The target was an ABM domain-containing protein: MIKVIIERRIMPGLEEEFEQAAREAMRVSLGVRGFVGGETLVELGHTDRRLMITKWRDLRAWKEWHASEARADAMQRILPLLTEDETIRVYEPGY

The starting binder was a nanobody, numbered sequentially along its chain: EVQLLESGGGEVQPGGSLRLSCAASGFTISLHINSWYRQAPGKQREWVSTILPDGSTEYAESVKGRFTISRDNAKNTLYLQMSSLRAEDTAVYYCATQINLGGLGSDDFEIYWGQGTLVTVKP

Predicted complex (target, then binder):
């Protein structure tokens, strides 16, 4: 099992629109083969700073999803709401 | 141990109705987020409907007004009432539950799936 951690910065004033779009995108990803679970977080005191932790069965499942047209479609509503490119980091179990 | 078991699928004519059931064991259904998904041949699973612990419901646009999600807490069972069925509703239907792993106040979850039940809407 791997974790994919995604950081996003939301354009001020668009937090509610982002949450709606992100919720819809999450519904799509929940149904993807190899998706296991996750958590979405807001940094305390910084409502524009969002962290998403996703759990995947293996790296292949993440790579297939990340490159998929389904993900690209789900992201169409999210990307315009960000002030910068999202940061994606992939982790395997460690100490 | 978490288990989900769907039933109630079958063949139906266009415009017909079916009620799907999902019997849950190993957890209390009313404390978690429960959803129906469906998968047509050659397609990825698509979200259909969700019921939240507070009882509020959400539906995919393609099924609004035709499908109703509900639960029976005494029977620990999730339902999907489907009406006005169309050929495009033909799919394997799955129930899914997001189970919180992190305890009080945590949003950390994992998703659990049933085995699915087939719904075929004949031409």
């Amino acid at each position: 099992m791997i974790k994919v951690i995604i950081e996003r910065r939301i354009m001020p004033g668009l937090e509610e629109e982002f949450e709606q779009a992100a919720r819809e995108a999450m519904r799509v990803s929940l149904g993807v083969r190899g998706f296991v679970g996750g958590e979405t977080l807001v940094e305390l005191g910084h409502t524009d700073r969002r962290l998403m932790i996703t759990k995947w069965r293996d790296l292949r499942a993440w790579k297939e999803w990340h490159a998929s047209e389904a993900r690209a479609d789900a992201m169409q509503r999210i990307l315009p709401l960000l002030t910068e490119d999202e940061t994606i980091r992939v982790y395997e179990p460690g100490y | 141990e978490v288990q989900l078991l769907e039933s109630g699928g079958g063949e139906v004519q266009p415009g017909g109705s079916l009620r799907l059931s999902c019997a849950a064991s190993g957890f209390t259904i009313s404390l978690h987020i429960n959803s129906w998904y469906r998968q047509a041949p050659g397609k990825q699973r698509e979200w259909v409907s969700t019921i939240l612990p507070d009882g509020s419901t959400e539906y995919a646009e393609s099924v609004k007004g035709r499908f109703t999600i509900s639960r029976d807490n005494a029977k620990n069972t999730l339902y999907l009432q489907m009406s006005s069925l169309r050929a495009e509703d033909t799919a394997v239907y799955y129930c899914a539950t997001q189970i919180n792993l992190g305890g009080l106040g945590s949003d950390d979850f994992e998703i659990y799936w049933g085995q699915g039940t087939l719904v075929t809407v004949k031409p």

All structures and binding outcomes described here were predicted by computation, and none was measured.

In the first trial, the binder carrying E110D was predicted to bind far more weakly than the starting design. In CDR3, E110 had rested against target V36 and formed a salt bridge with target K55, whereas the variant could not be placed reliably. Aspartate keeps the charge but is one methylene shorter, which suggested that reach mattered here.

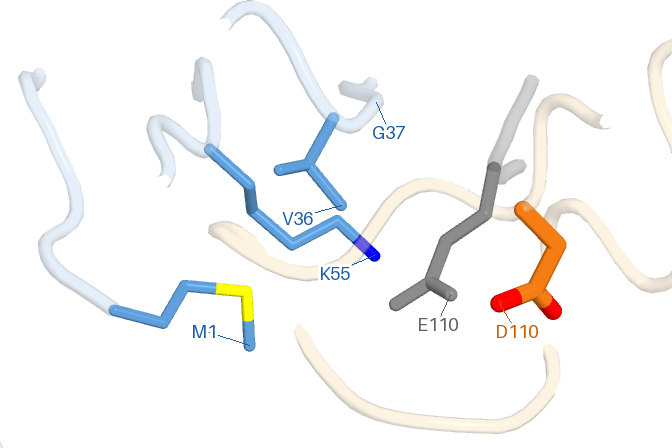
E110D, laid onto the earlier design's pose beside target M1, V36, G37 and K55, with the old side chain gray, the new one orange and target residues blue. In every panel, a dashed line is a polar contact in that particular model; the description keeps to bonds found in a majority of the models.

With I111Y, also in CDR3, predicted affinity fell sharply. I111 had packed against the target's helical L30 while its backbone hydrogen-bonded to that of target V36. The variant had no dependable pose, perhaps because an aromatic ring was too bulky to fit between helix and strand.

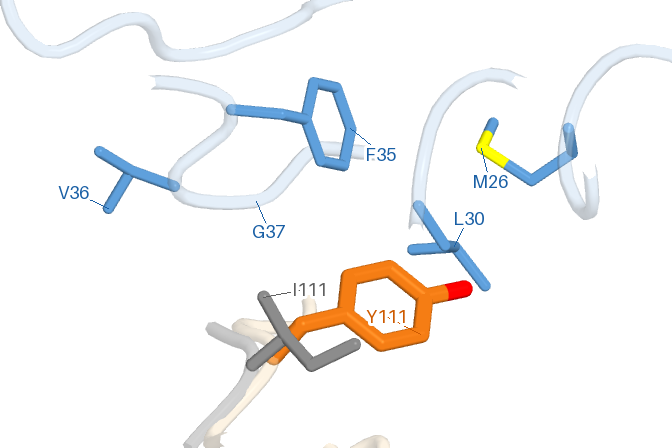
I111Y beside target M26, L30, F35, V36 and G37.

I111V was classed as affinity-enhancing in the predictions and became the running best. Valine kept the backbone bond and packed against target F35 and V36 as well as L30. Binder Y37, Q98 and W113 also gained contact with L30, so the smaller side chain may have let the surfaces settle closer together.

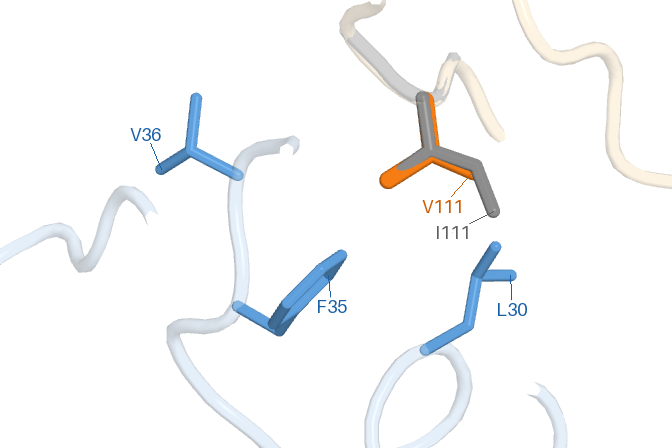
I111V with target L30, F35 and V36.

Carrying D107T as well, the binder was expected to bind more strongly than the running best, and the swap was kept. This CDR3 aspartate had only grazed target G38, E39 and T40, whereas threonine hydrogen-bonded to the backbone of T40. Both the new bond and the removal of a negative charge near E39 could have helped.

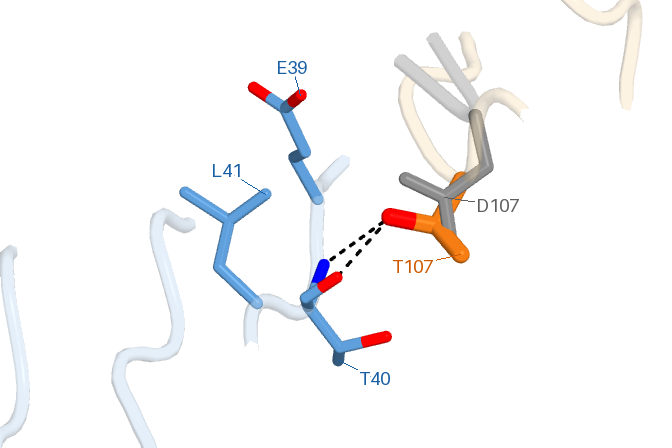
D107T alongside target E39, T40 and L41.

Predicted affinity stayed about level with L52E, in CDR2, and the swap was not retained. Neither leucine nor glutamate made lasting contact with the target, which probably explained why the added charge mattered so little.

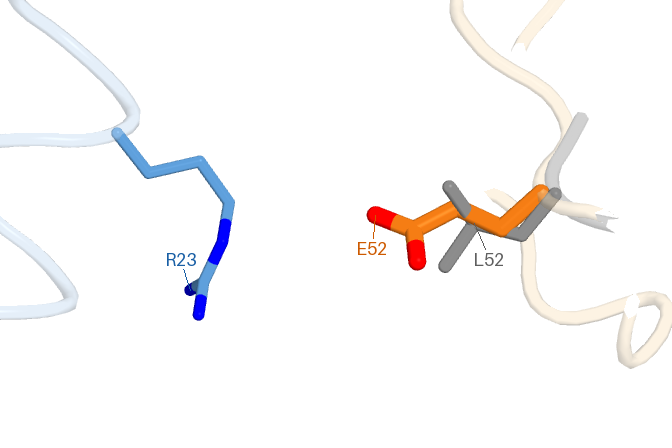
L52E shown with target R23.

The CDR3 swap Q98R was computed to be strongly affinity-reducing. Arginine still lay against target L30, and hydrogen bonds appeared between binder T107 and target E39 and between the backbone of binder F109 and target K55. However, framework residues Y37 and W113 lost their packing on L30. The longer, charged side chain may have disturbed the fit around that leucine at a cost the new bonds did not repay.

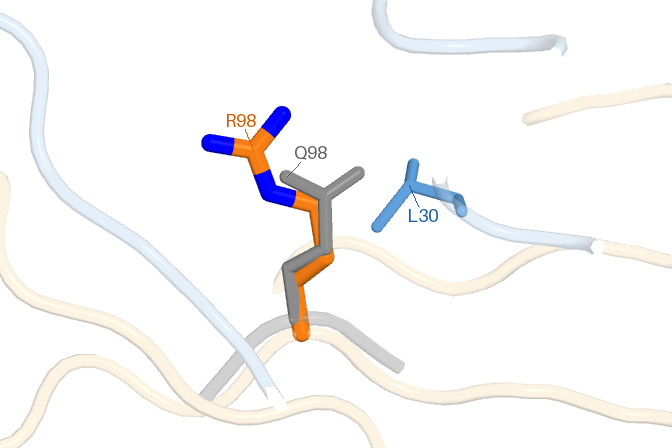
Q98R next to target L30.

With F109L in CDR3, the binder was predicted to be far weaker than the running best. F109 had spanned target M26, L30, F35, G37 and G38, pairing its backbone with that of G38. The leucine variant lacked a convincing pose. Because glycines leave a strand's surface open, a broad, flat ring probably filled this space as leucine could not.

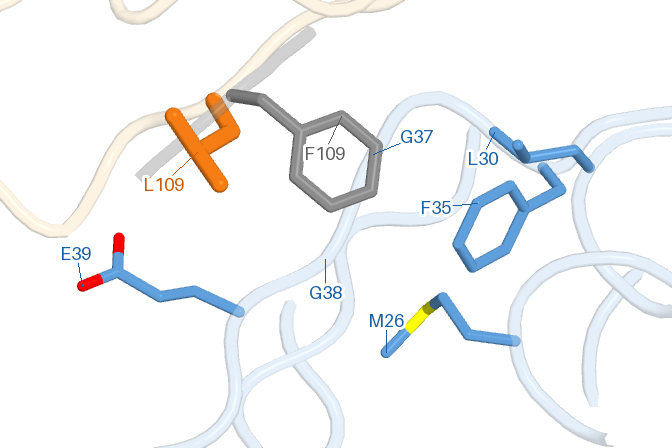
F109L among target M26, L30, F35, G37, G38 and E39.

Predicted affinity rose with I99L, which joined I111V and D107T in the running best. Neither isomer at this CDR3 position touched the target consistently, and binder W113 lost its contact with target L30. The contacts therefore did not explain the gain, although an effect on the loop's shape was possible.

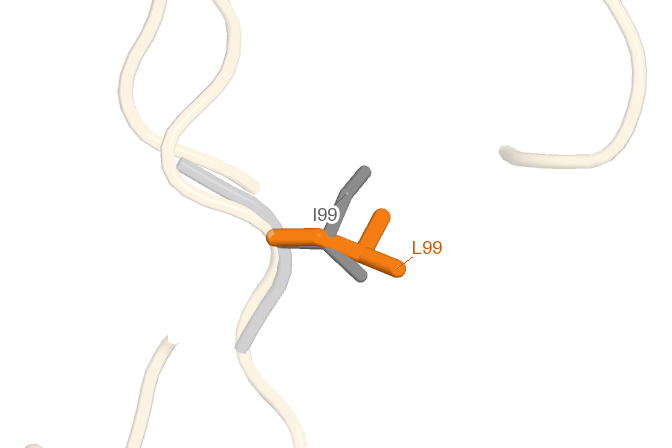
I99L, with no target residue close enough to be drawn.

Q98D fell among the swaps predicted to reduce affinity greatly. Glutamine had packed against target L30, but with aspartate no trustworthy complex emerged. Since arginine had also fared badly, a charge of either sign seemed poorly suited to a position beside this hydrophobic residue, though both swaps changed length as well.

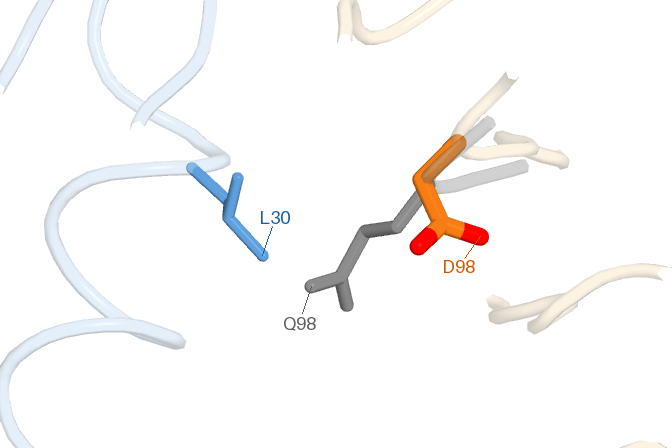
Q98D next to target L30.

Carrying F109Y, the binder was expected to be much weaker than the running best. Tyrosine retained phenylalanine's packing partners and the backbone bond to target G38, and the only loss was the packing of binder V111 on target V36. That hardly accounted for so large a drop. The added hydroxyl may have been costly to bury in a tight, largely nonpolar site.

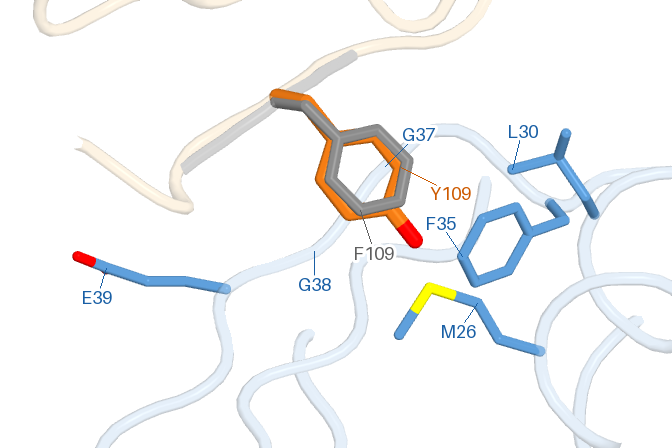
F109Y among target M26, L30, F35, G37, G38 and E39.

For I29L, in CDR1, computed affinity was essentially flat, and the running best stood. The position had no persistent target contact before or after, consistent with a conservative change outside the interface.

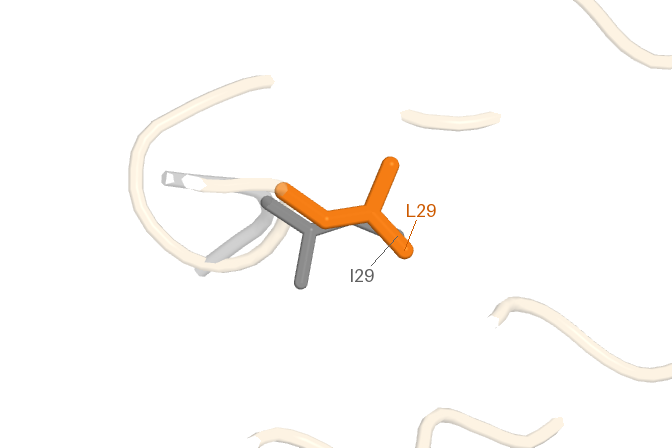
I29L, with no target residue near enough to appear.

T107N was classed as affinity-reducing in the predictions. Asparagine preserved the hydrogen bond to the backbone of target T40 and added another to that residue, while binder Y37 gained contact with target G31. These additions left the decline unexplained. Threonine's compact, branched shape may have suited the loop better.

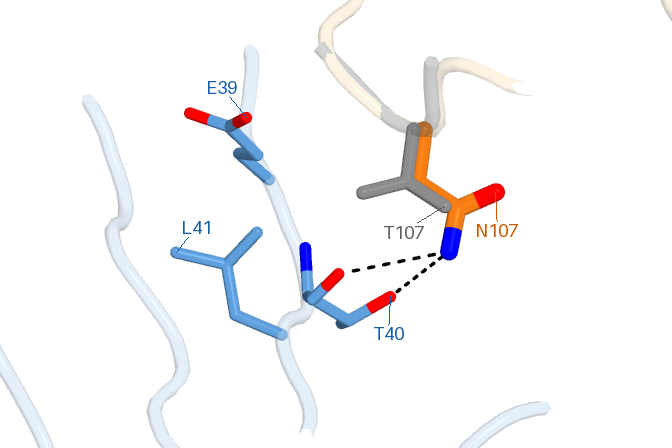
T107N alongside target E39, T40 and L41.

With V111F, the binder was modelled as far weaker than the running best. Valine had fitted against target L30 and V36 and paired with the latter's backbone, while the variant found no well-defined position. As with tyrosine, the likely cause was too little room for a ring.

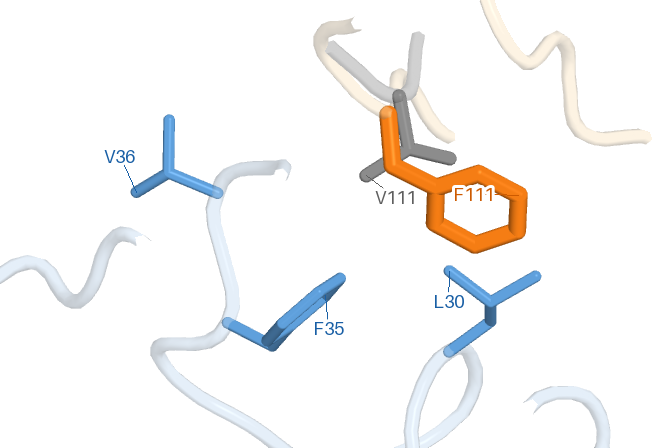
V111F with target L30, F35 and V36.

Predicted affinity dropped steeply with F109D. Phenylalanine had bridged the target's helix and strand, but the aspartate variant could not be positioned with any certainty. A small, charged group would presumably leave that space unfilled and shed its water for little return.

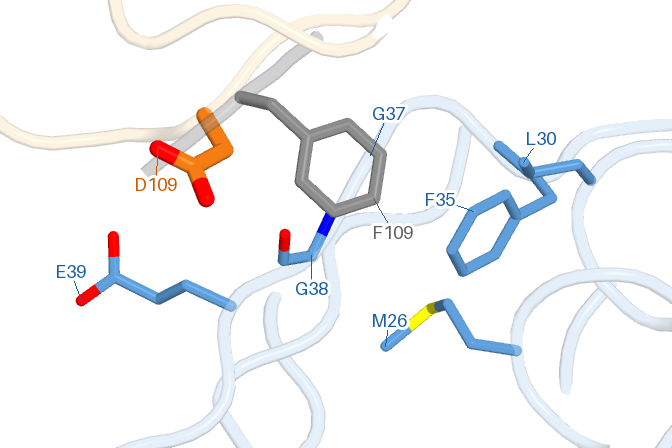
F109D among target M26, L30, F35, G37, G38 and E39.

T107Q was computed to be strongly affinity-reducing. Glutamine leaned against target T40 but lost threonine's hydrogen bond to its backbone. The longer side chain probably carried the polar group past its partner, which would fit the milder loss with asparagine, where the bond survived.

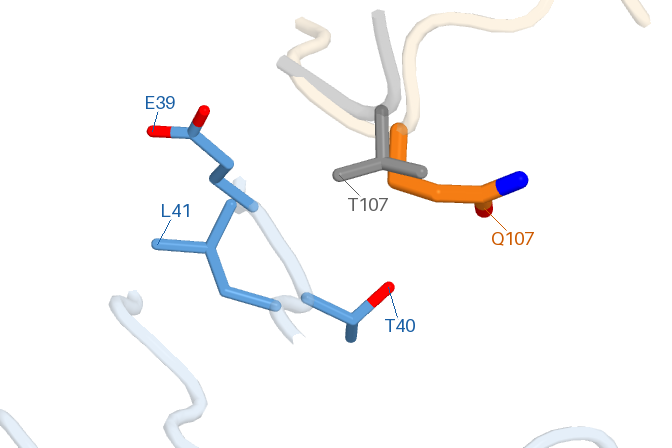
T107Q alongside target E39, T40 and L41.

Carrying D108K in CDR3, the binder was predicted to differ little from the running best, and the swap was not kept. Aspartate had formed a salt bridge with target K55 but sat against the like-charged target E39. Lysine kept the packing on E39 and gave up both the attraction and the repulsion, which may have roughly cancelled.

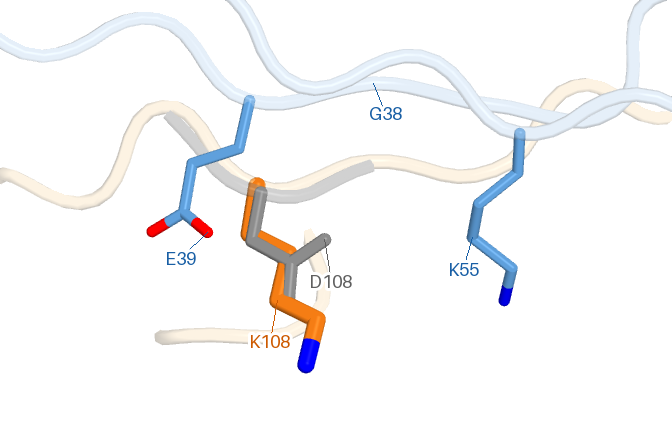
D108K with target G38, E39 and K55.

With L101W, also in CDR3, modelled affinity went sharply down. Leucine had only brushed target K55, tryptophan made no sustained contact, and binder W113 regained its packing on target L30. These contacts offered no clear cause, but the large indole might have distorted the loop.

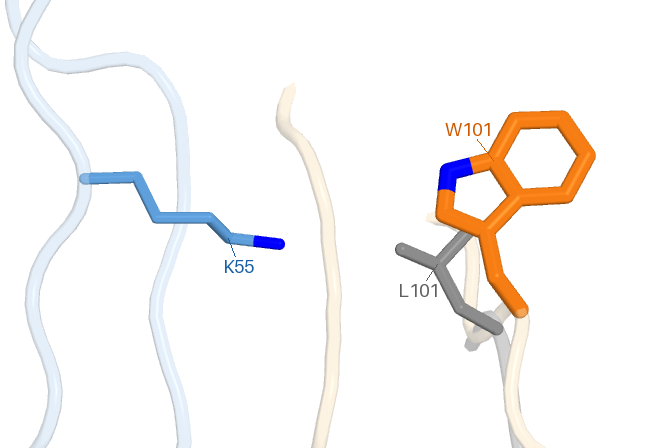
L101W shown with target K55.

F109I was predicted to be severely affinity-reducing. In place of phenylalanine's broad packing and its backbone bond to target G38, there was no reliably modelled interface. Together with the leucine result, this implied that hydrophobicity could not substitute for the ring's size and shape.

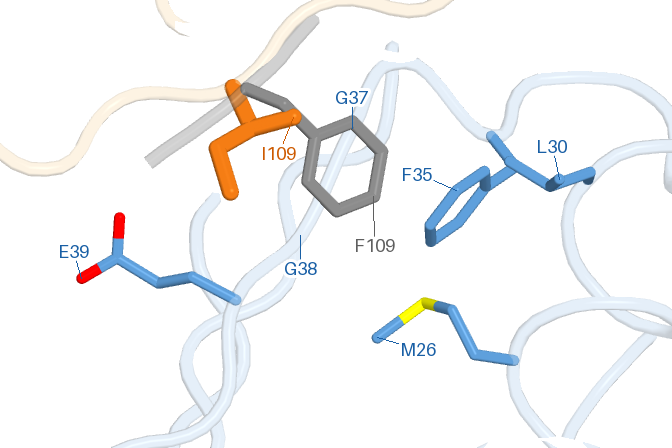
F109I among target M26, L30, F35, G37, G38 and E39.

The best design overall carried I99L+D107T+I111V. It was predicted to bind far better than the starting design, and its interface was modelled with confidence.

Its sequence was: EVQLLESGGGEVQPGGSLRLSCAASGFTISLHINSWYRQAPGKQREWVSTILPDGSTEYAESVKGRFTISRDNAKNTLYLQMSSLRAEDTAVYYCATQLNLGGLGSTDFEVYWGQGTLVTVKP

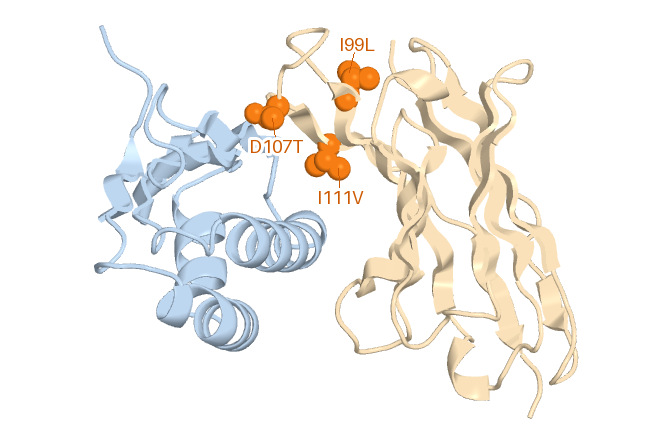
The whole final complex, with the target pale blue, the binder pale orange and the side chains of I99L+D107T+I111V as orange spheres.

Taken together, the predictions favored a binder that laid CDR3 residues 107 to 111 along the target's strand from V36 to T40, pairing with the backbone at V36 and G38 and covering L30 on the neighboring helix. On the binder, they favored phenylalanine at 109, a small branched valine at 111, glutamate at 110 to reach target K55, threonine at 107 to bond with the backbone of target T40, and neutral glutamine at 98 beside L30. Leucine was preferred to isoleucine at 99, despite making no steady contact. Around this core, binder Y37, W47 and E58 engaged target R27, and binder W113 rested on target G31, although these positions were never varied.

The swaps tried at binder positions 29, 52 and 108 made little predicted difference. The changes to avoid were aromatic rings at 111, a shorter acid at 110, charge at 98, amides at 107, tryptophan at 101 and every tested replacement of F109, even tyrosine. Extra hydrogen bonds were no guarantee of better predicted binding, which appeared to depend more on side chains of the right size and shape.